The target is a DUF309 domain-containing protein from Cyanophyceae.

Target sequence: MLPDHLSSDDWPPAFWLGVEQFNQQEFYACHDTLEAIWLEAADPQRTFYQGILQIAVALYHLSNHNWQGAVTLLGEGLHRLSHYPNDYANLDLDRFREDCYTLLQALQPLGPDTLAGWLPQWQATHPLPRLVTASPGQPC

Starting nanobody, numbered sequentially along the chain: QVQLQESGGGLVQPGGSLRLSCAASGDISSINRMGWYRQSPGKQRELVATIKSDGSTKHVYSVKGRFTISRENAKNAWYLQMNSLKPEDTGVYYCHAITLIFDESWGQGTQVTVSS

Predicted complex (target, then binder):
Amino acid sequence: MLPDHLSSDDWPPAFWLGVEQFNQQEFYACHDTLEAIWLEAADPQRTFYQGILQIAVALYHLSNHNWQGAVTLLGEGLHRLSHYPNDYANLDLDRFREDCYTLLQALQPLGPDTLAGWLPQWQATHPLPRLVTASPGQPC
Amino acid sequence: QVQLQESGGGLVQPGGSLRLSCAASGDISSINRMGWYRQSPGKQRELVATIKSDGSTKHVYSVKGRFTISRENAKNAWYLQMNSLKPEDTGVYYCHAITLIFDESWGQGTQVTVSS
Repeated sequence: MLPDHLSSDDWPPAFWLGVEQFNQQEFYACHDTLEAIWLEAADPQRTFYQGILQIAVALYHLSNHNWQGAVTLLGEGLHRLSHYPNDYANLDLDRFREDCYTLLQALQPLGPDTLAGWLPQWQATHPLPRLVTASPGQPC
Repeated sequence: QVQLQESGGGLVQPGGSLRLSCAASGDISSINRMGWYRQSPGKQRELVATIKSDGSTKHVYSVKGRFTISRENAKNAWYLQMNSLKPEDTGVYYCHAITLIFDESWGQGTQVTVSS
């Protein structure tokens, strides 16, 4: 039996901790965890870590009603993630990017003065993006 | 926008010491993390040491106990004290800064050569 194991999917344990922190909306902790591995990483993983951690920081800024920080980092993170396959790191990256892009489009016209009033209503119908495992297929 | 200027590189014998300095200008209050990277001939640029705005530091294993990153807040300057230098420490050393919005800035680099 091959172990689980030495393939191209062999990601450091801290990456998966960062993913869990992101999904638990611990965005500052996610940033710290992913930055630590990013500092010593080489591409192609380095830019992937940067894309994810930038989106984590964007969502941190969103929660603190920092409109400019949220918009800027969400756009930069999405740009970096655009270079990766839809299932990179065995994540449903296509869904993640689409959810992040939908959020970015809604944020861009707001400006700093309207974010706080807007955010609770948006979140009532739009869950924050999540990093979930890639599905093997979709039901027809 | 942050601009970084390194100084303090040079030629030194094995076992010697150098202190690199990085002076920052521009929007310095936005800096969350400073670091030193190096690039040896034929290799990619690699982290050497880093310091966060809260003062916490990290040094890579190959330099731990020999190099020390530090900050002098009054001068907006960061330092890399390099002791017990070895020929494998030879390379171009770059100062690096990151803001909380992940804007990166790099210095131009300063050459460190350790040879006997």

All structures and binding effects described here are computed, not measured.

## Round 1

L100F and I101V, both in CDR3 — predicted effect: strongly favorable for binding. V101 keeps isoleucine's contact with target L73 and adds a backbone hydrogen bond to target Q54. L100 only grazed target H61, and F100 finds no stable partner. Neighboring F102 gains packing on the target's H31 and V57, so the loop may simply sit better. Both changes enter the running best.

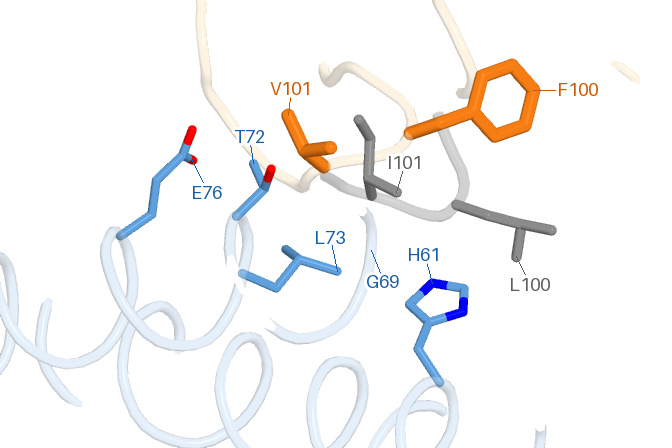
I101V and L100F near target H61, L73 and E76, with old side chains gray, new ones orange and target residues blue. The close-ups each come from a single predicted structure, whose polar contacts are dashed; the text counts only contacts that most of the models share.

## Round 2

Here's the takeaway for V101I, D103L and E104Q in CDR3: predicted binding deteriorates sharply. I101 shifts to target H61, leaving Q54 and L73. L103 relieves aspartate's like-charge clash with target E76 but forfeits a salt bridge to R80. Q104 still lies against target W38 but cannot form glutamate's salt bridge to R46. These polar losses plausibly outweigh the relief, and the running best stands.

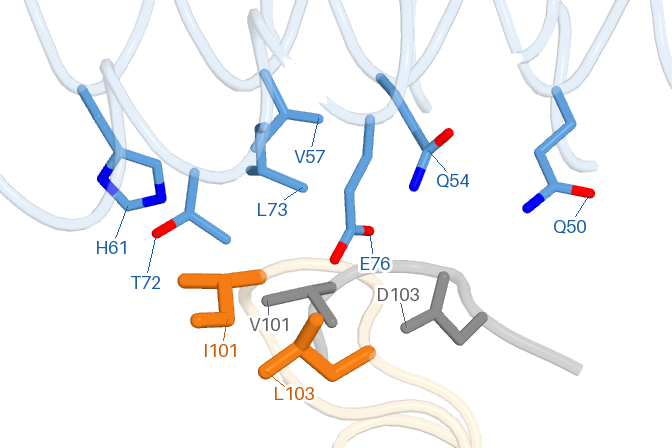
V101I and D103L with target Q54, H61, L73 and E76.

## Round 3

As a result of T50Y and K58N in CDR2 and F102Q in CDR3, much predicted affinity is lost. The variant cannot be placed reliably, so its contacts are unknown. It removes the charge that paired with target E40, enlarges a residue beside target L39, and puts a polar group against the target's hydrophobic W38, L53 and V57. None is kept.

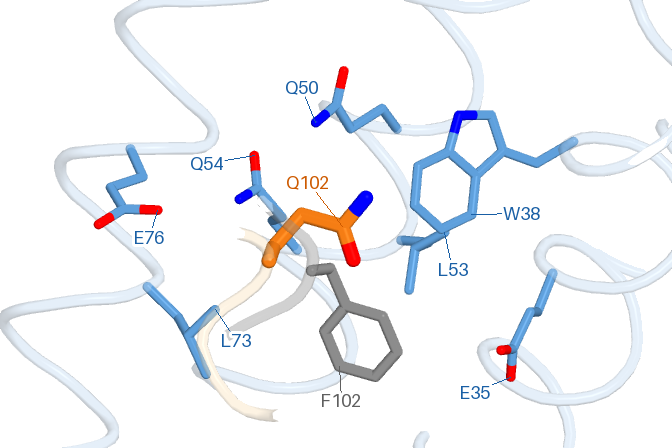
F102Q, laid onto the earlier design's pose, with target W38, L53 and Q54.

## Round 4

S29F and N32H in CDR1, with F102A — predicted effect: strongly unfavorable for binding. Again no dependable pose emerges. Neither CDR1 residue had a stable target contact, while alanine removes the ring that lay against the target's H31, W38, L53 and V57. The cause cannot be assigned, and the variant is dropped.

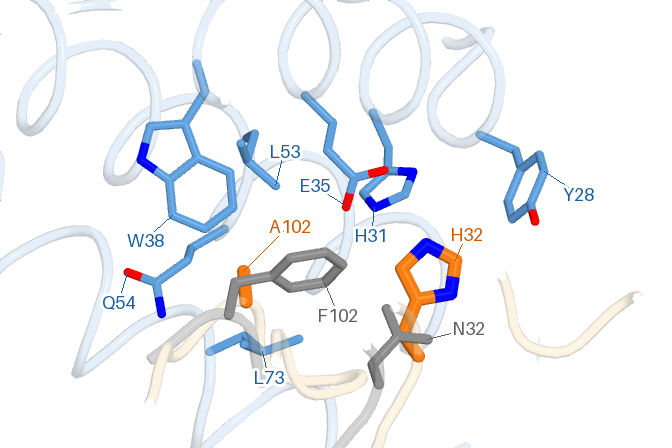
F102A and N32H with target H31, E35, W38 and L53.

## Round 5

Here's the takeaway for I98V, V101Q and D103R in CDR3: predicted binding improves. R103 turns repulsion from target E76 into a salt bridge, a likely contributor, although the bridge to target R80 goes. V98 rests on target W38 as isoleucine did. Q101 retains the backbone bond to target Q54 without valine's L73 packing. All three join the running best.

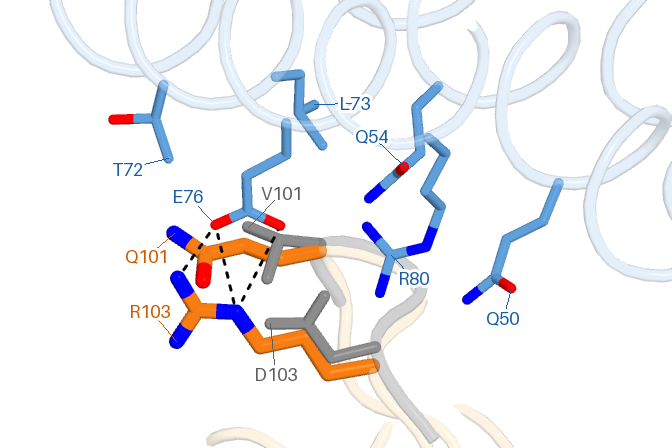
V101Q and D103R with target Q54, L73, E76 and R80.

## Round 6

As a result of F102A and R103E, predicted affinity is lost. Of the target residues F102 touched (H31, E35, L53, V57 and, through its backbone, Q50), A102 keeps only L53. E103 replaces the salt bridge to target E76 with like charges side by side. A new hydrogen bond from Q101 to target H61 does not compensate, and the running best is unchanged.

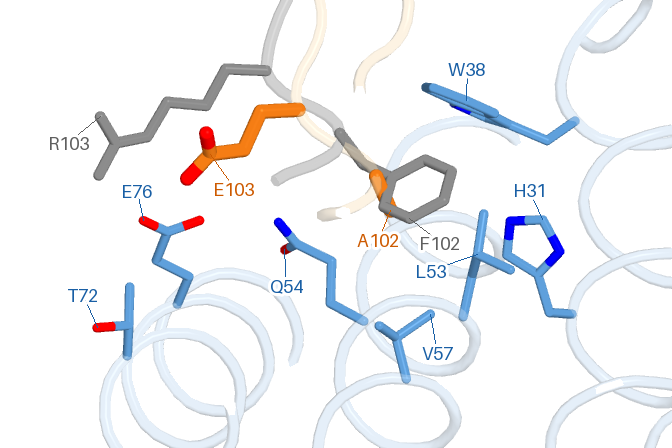
F102A and R103E with target H31, L53, V57 and E76.

## Round 7

N32I, K58Y and F102A — predicted effect: favorable for binding. Y58 exchanges lysine's salt bridge to target E40 for a hydrogen bond plus packing. I32 brushes the target's H31 and E35, where asparagine had no steady contact. A102 fits against target W38 and L53 and holds the backbone bond to Q50.

Meanwhile F100 gains packing on target Y28 and a backbone bond to H31, and framework Q44 bonds to the backbone of target D43. A smaller residue at 102 may let the loop settle differently, but F102A also appeared in two poorer variants, so context matters. All three changes are carried forward.

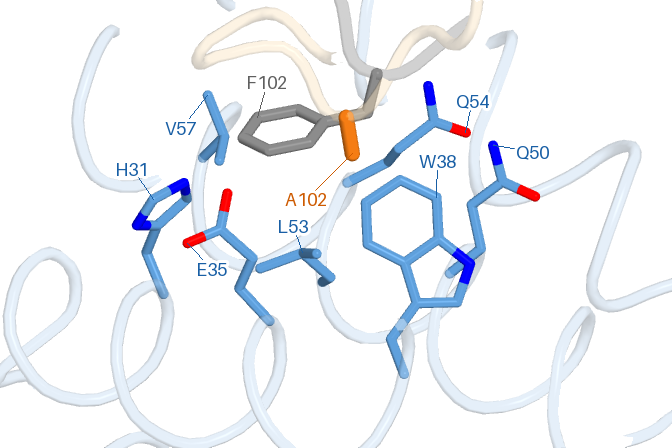
F102A with target H31, W38, Q50, L53 and V57.

## Round 8

Here's the takeaway for I32H, F100L and Q101G: predicted binding deteriorates. F100 covered the target's Y28, H31, V57, Y60 and H61, whereas leucine reaches only the first three. G101 makes backbone bonds to target H31 and Q54 but loses glutamine's contacts with H61 and L73. H32 adds a hydrogen bond to target E35, yet three framework contacts disappear. The running best stays.

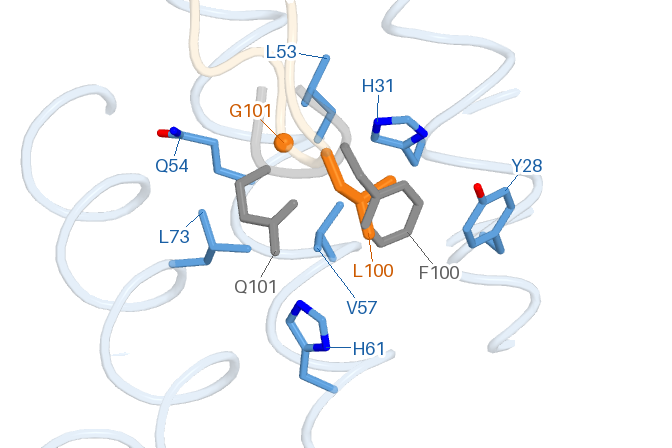
F100L and Q101G with target Y28, H31, V57, H61 and L73.

## Round 9

As a result of T50A, F100E and R103K, predicted affinity falls steeply. K103 preserves the salt bridge to target E76, and A50 gives up only a slight touch on target L39. E100 loses all of phenylalanine's contacts, and a carboxylate suits that largely aromatic patch poorly, making it the likeliest cause. Nothing is carried forward.

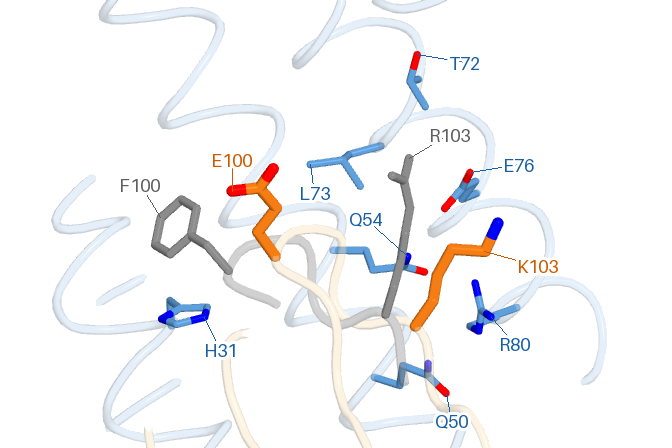
F100E and R103K with target H31, E76 and R80.

## Round 10

Y58R, V98I and R103Y — predicted effect: unfavorable for binding. R58 forms a salt bridge with target E40 in place of tyrosine's hydrogen bond and packing. I98 extends from target W38 to E35 and L39. Y103 packs on target L73 and E76 and hydrogen-bonds to E76, but lacks arginine's charge, which may matter more than the added surface. The variant is set aside.

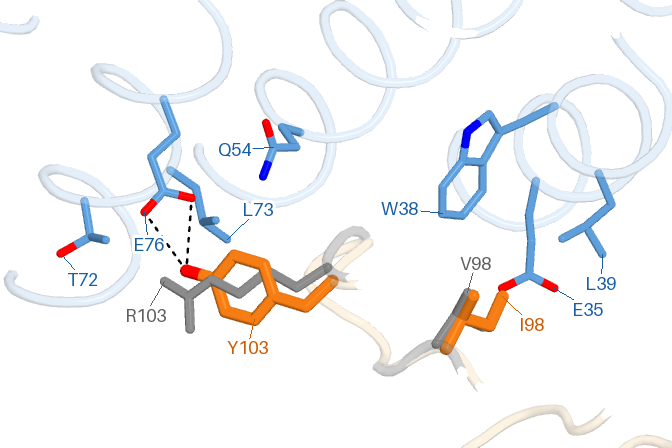
R103Y and V98I with target E35, W38, L39, L73 and E76.

## Round 11

Here's the takeaway for I32H, V98S and Q101S: predicted binding holds roughly steady. H32 skims the target's H31 and E35 much as isoleucine did, and S98 still meets target W38. S101 keeps the backbone bond to target Q54 and the L73 packing, losing the hydrogen bond to H61. F100 also slips off target Y60 and H61, so these H61 and Y60 contacts seem dispensable here. The running best is retained.

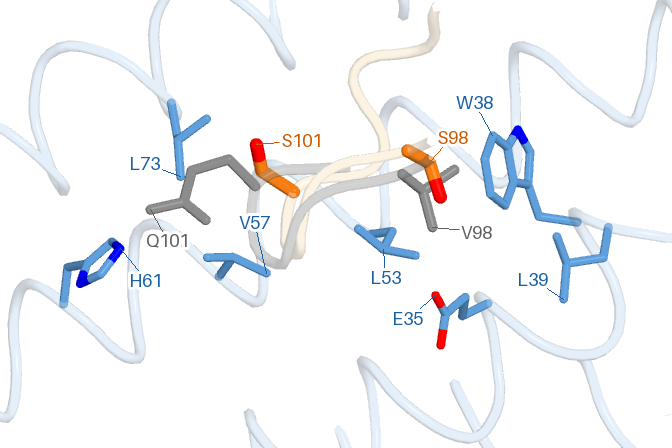
Q101S and V98S with target W38, H61 and L73.

## Round 12

As a result of I32F, V98P and F100L, a great deal of predicted affinity is lost. There is no trustworthy pose to explain why. Proline may distort CDR3 where valine met target W38, leucine offers less surface to the patch around target Y28, and F32 adds bulk near target H31 and E35. All are discarded.

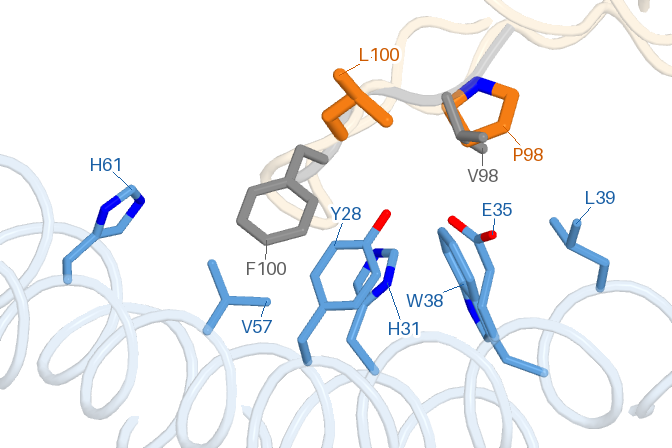
F100L and V98P with target Y28, H31, W38 and V57.

## Round 13

R103S and E104Y — predicted effect: strongly unfavorable for binding. The complex cannot be modelled with confidence. The changes remove both charges that paired this end of CDR3 with the target, R103 with E76 and E104 with R46, which suggests that at least one pairing matters. The running best stands.

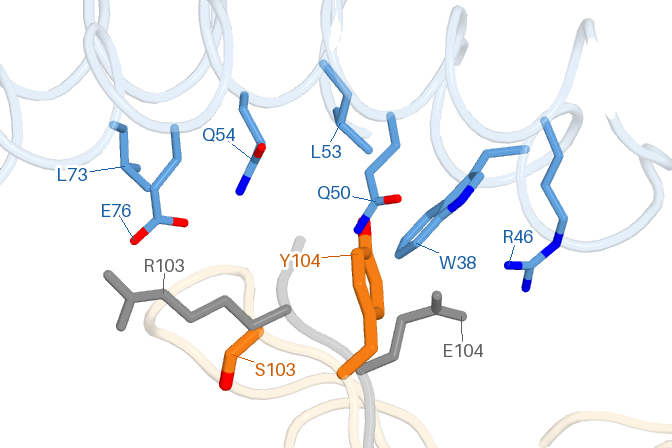
E104Y and R103S, laid onto the earlier design's pose, with target W38, R46 and E76.

## Round 14

Here's the takeaway for R33N in CDR1, T50R and F100A: predicted binding deteriorates greatly. R33 made a salt bridge with target E35 and packed on L39, but the short, neutral asparagine hardly reaches either. A100 leaves most of the aromatic patch bare, just grazing target H31 and V57. R50 does pack on target L39, though framework L47 loses that contact. None is adopted.

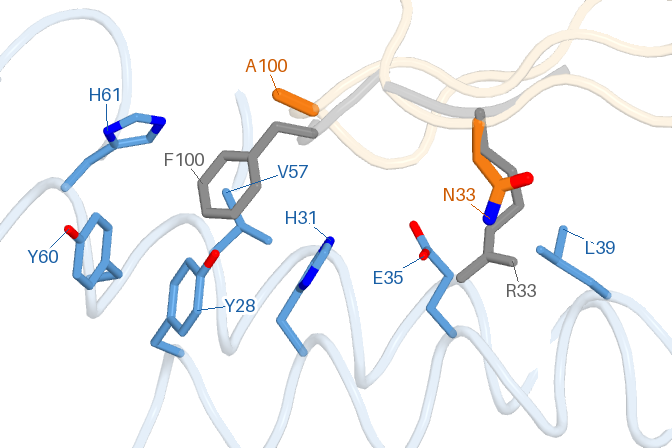
F100A and R33N with target Y28, H31, E35, L39 and V57.

## Round 15

As a result of Y58S, V98N and A102K, predicted affinity drops sharply. S58 loses tyrosine's hold on target E40, while N98 stays on target W38. K102 keeps alanine's contacts and adds several, including a salt bridge to target E35 and a hydrogen bond to H31. However, F100 loses its backbone bond to target H31, and burying lysine beside W38 and L53 may be costly. The running best is unchanged.

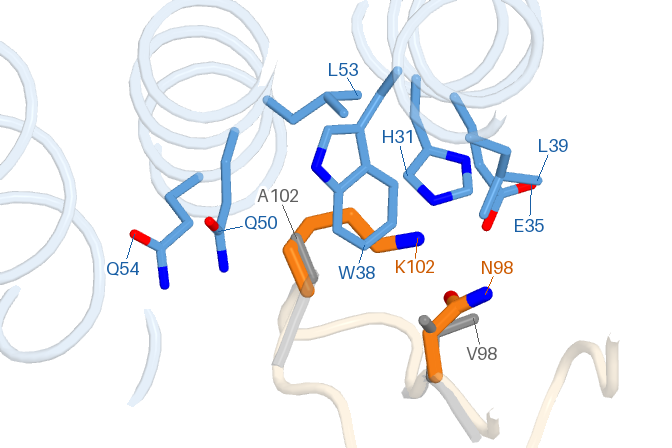
A102K and V98N with target H31, E35, W38 and L53.

## Round 16

R33S, V98S and F100L — predicted effect: strongly unfavorable for binding. S33 loses the salt bridge to target E35, although the binder's K52 now forms one. L100 keeps only the target's Y28 and H31. S98 still touches target W38 and was tolerated in round 11, so suspicion falls on the other two changes. The variant is dropped.

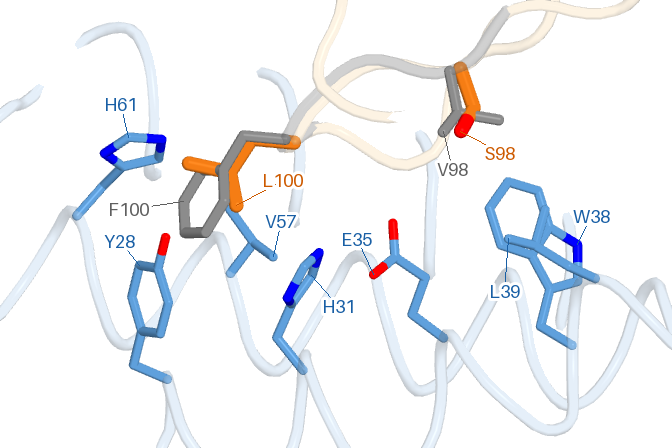
F100L and V98S with target Y28, H31, W38 and V57.

## Round 17

Here's the takeaway for I32Y, Y58F and A102P: predicted binding deteriorates severely. Y32 gains hydrogen bonds to the target's Y28 and D32. F58 still packs on target E40 but has no hydroxyl to bond with it. P102 keeps the packing on target W38 and L53, but proline has no backbone NH, and the bond to Q50 disappears, as does Q101's bond to target Q54. These lost bonds plausibly dominate, and the running best stays.

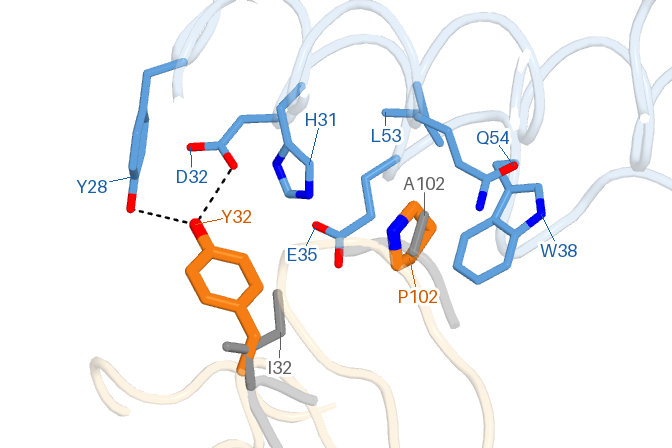
A102P and I32Y with target Y28, D32, W38, L53 and Q54.

## Round 18

As a result of F100P, Q101G and A102V, predicted affinity is neither clearly gained nor lost. G101 and V102 preserve the backbone bonds to target Q54 and Q50, and valine adds packing on Q54. Yet P100 makes no stable contact, and glutamine's contacts with target H61 and L73 are gone. The contacts do not explain why so much can be given up. The running best is retained.

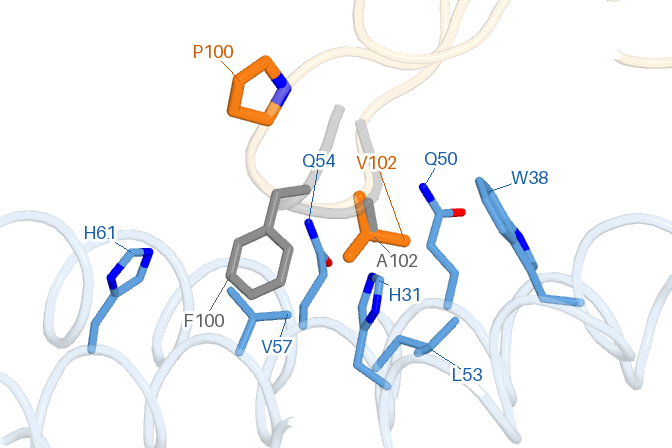
A102V and F100P with target H31, W38, Q50, L53 and Q54.

## What the predictions favor

The overall best is the round 7 design, which carries N32I, K58Y, I98V, L100F, I101Q, F102A and D103R. It has a confidently modelled interface and is predicted to bind far better than the starting nanobody.

Final sequence: QVQLQESGGGLVQPGGSLRLSCAASGDISSIIRMGWYRQSPGKQRELVATIKSDGSTYHVYSVKGRFTISRENAKNAWYLQMNSLKPEDTGVYYCHAVTFQARESWGQGTQVTVSS

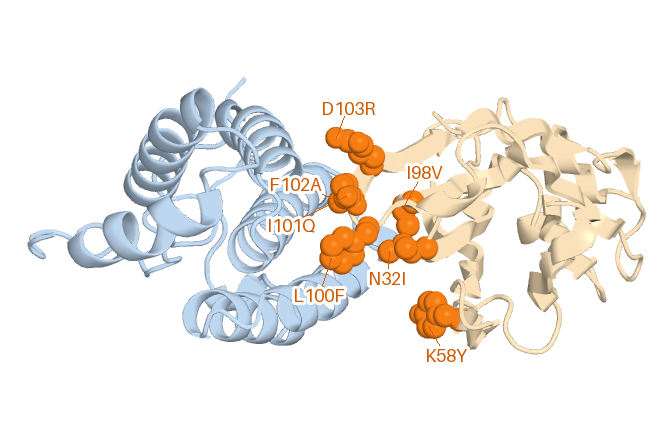
The final complex, with the target pale blue, the binder pale orange and side chains that differ from the start as orange spheres.

Changes always came in groups, so single-position preferences are inferences. The predictions favor a CDR3 whose backbone at 101 and 102 bonds to the target's Q54 and Q50. Position 101 accepts several side chains. Position 102 suits a hydrophobic residue against target W38 and L53, with alanine or valine fitting the final setting. Phenylalanine at 100 is the best-supported choice for the target patch from Y28 to H61, although proline was tolerated in one combination. Valine at 98 is enough to meet target W38.

Around this core, the predictions favor complementary charges: binder R33 for target E35, R103 for E76 and E104 for R46. Tyrosine at 58 offers target E40 both packing and a hydrogen bond, while framework Y37, Q44 and L47 hold the target's L39, E40, D43 and R46.

The predictions argue against removing those charges, placing an acid at 100 or 103, or putting proline at 98 or 102. Polar or charged residues at 102, large aromatics at 32 and every replacement of T50 also appeared only in poorer variants. Extra contacts seem to count for little when they come at the expense of the backbone bonds and charge pairs.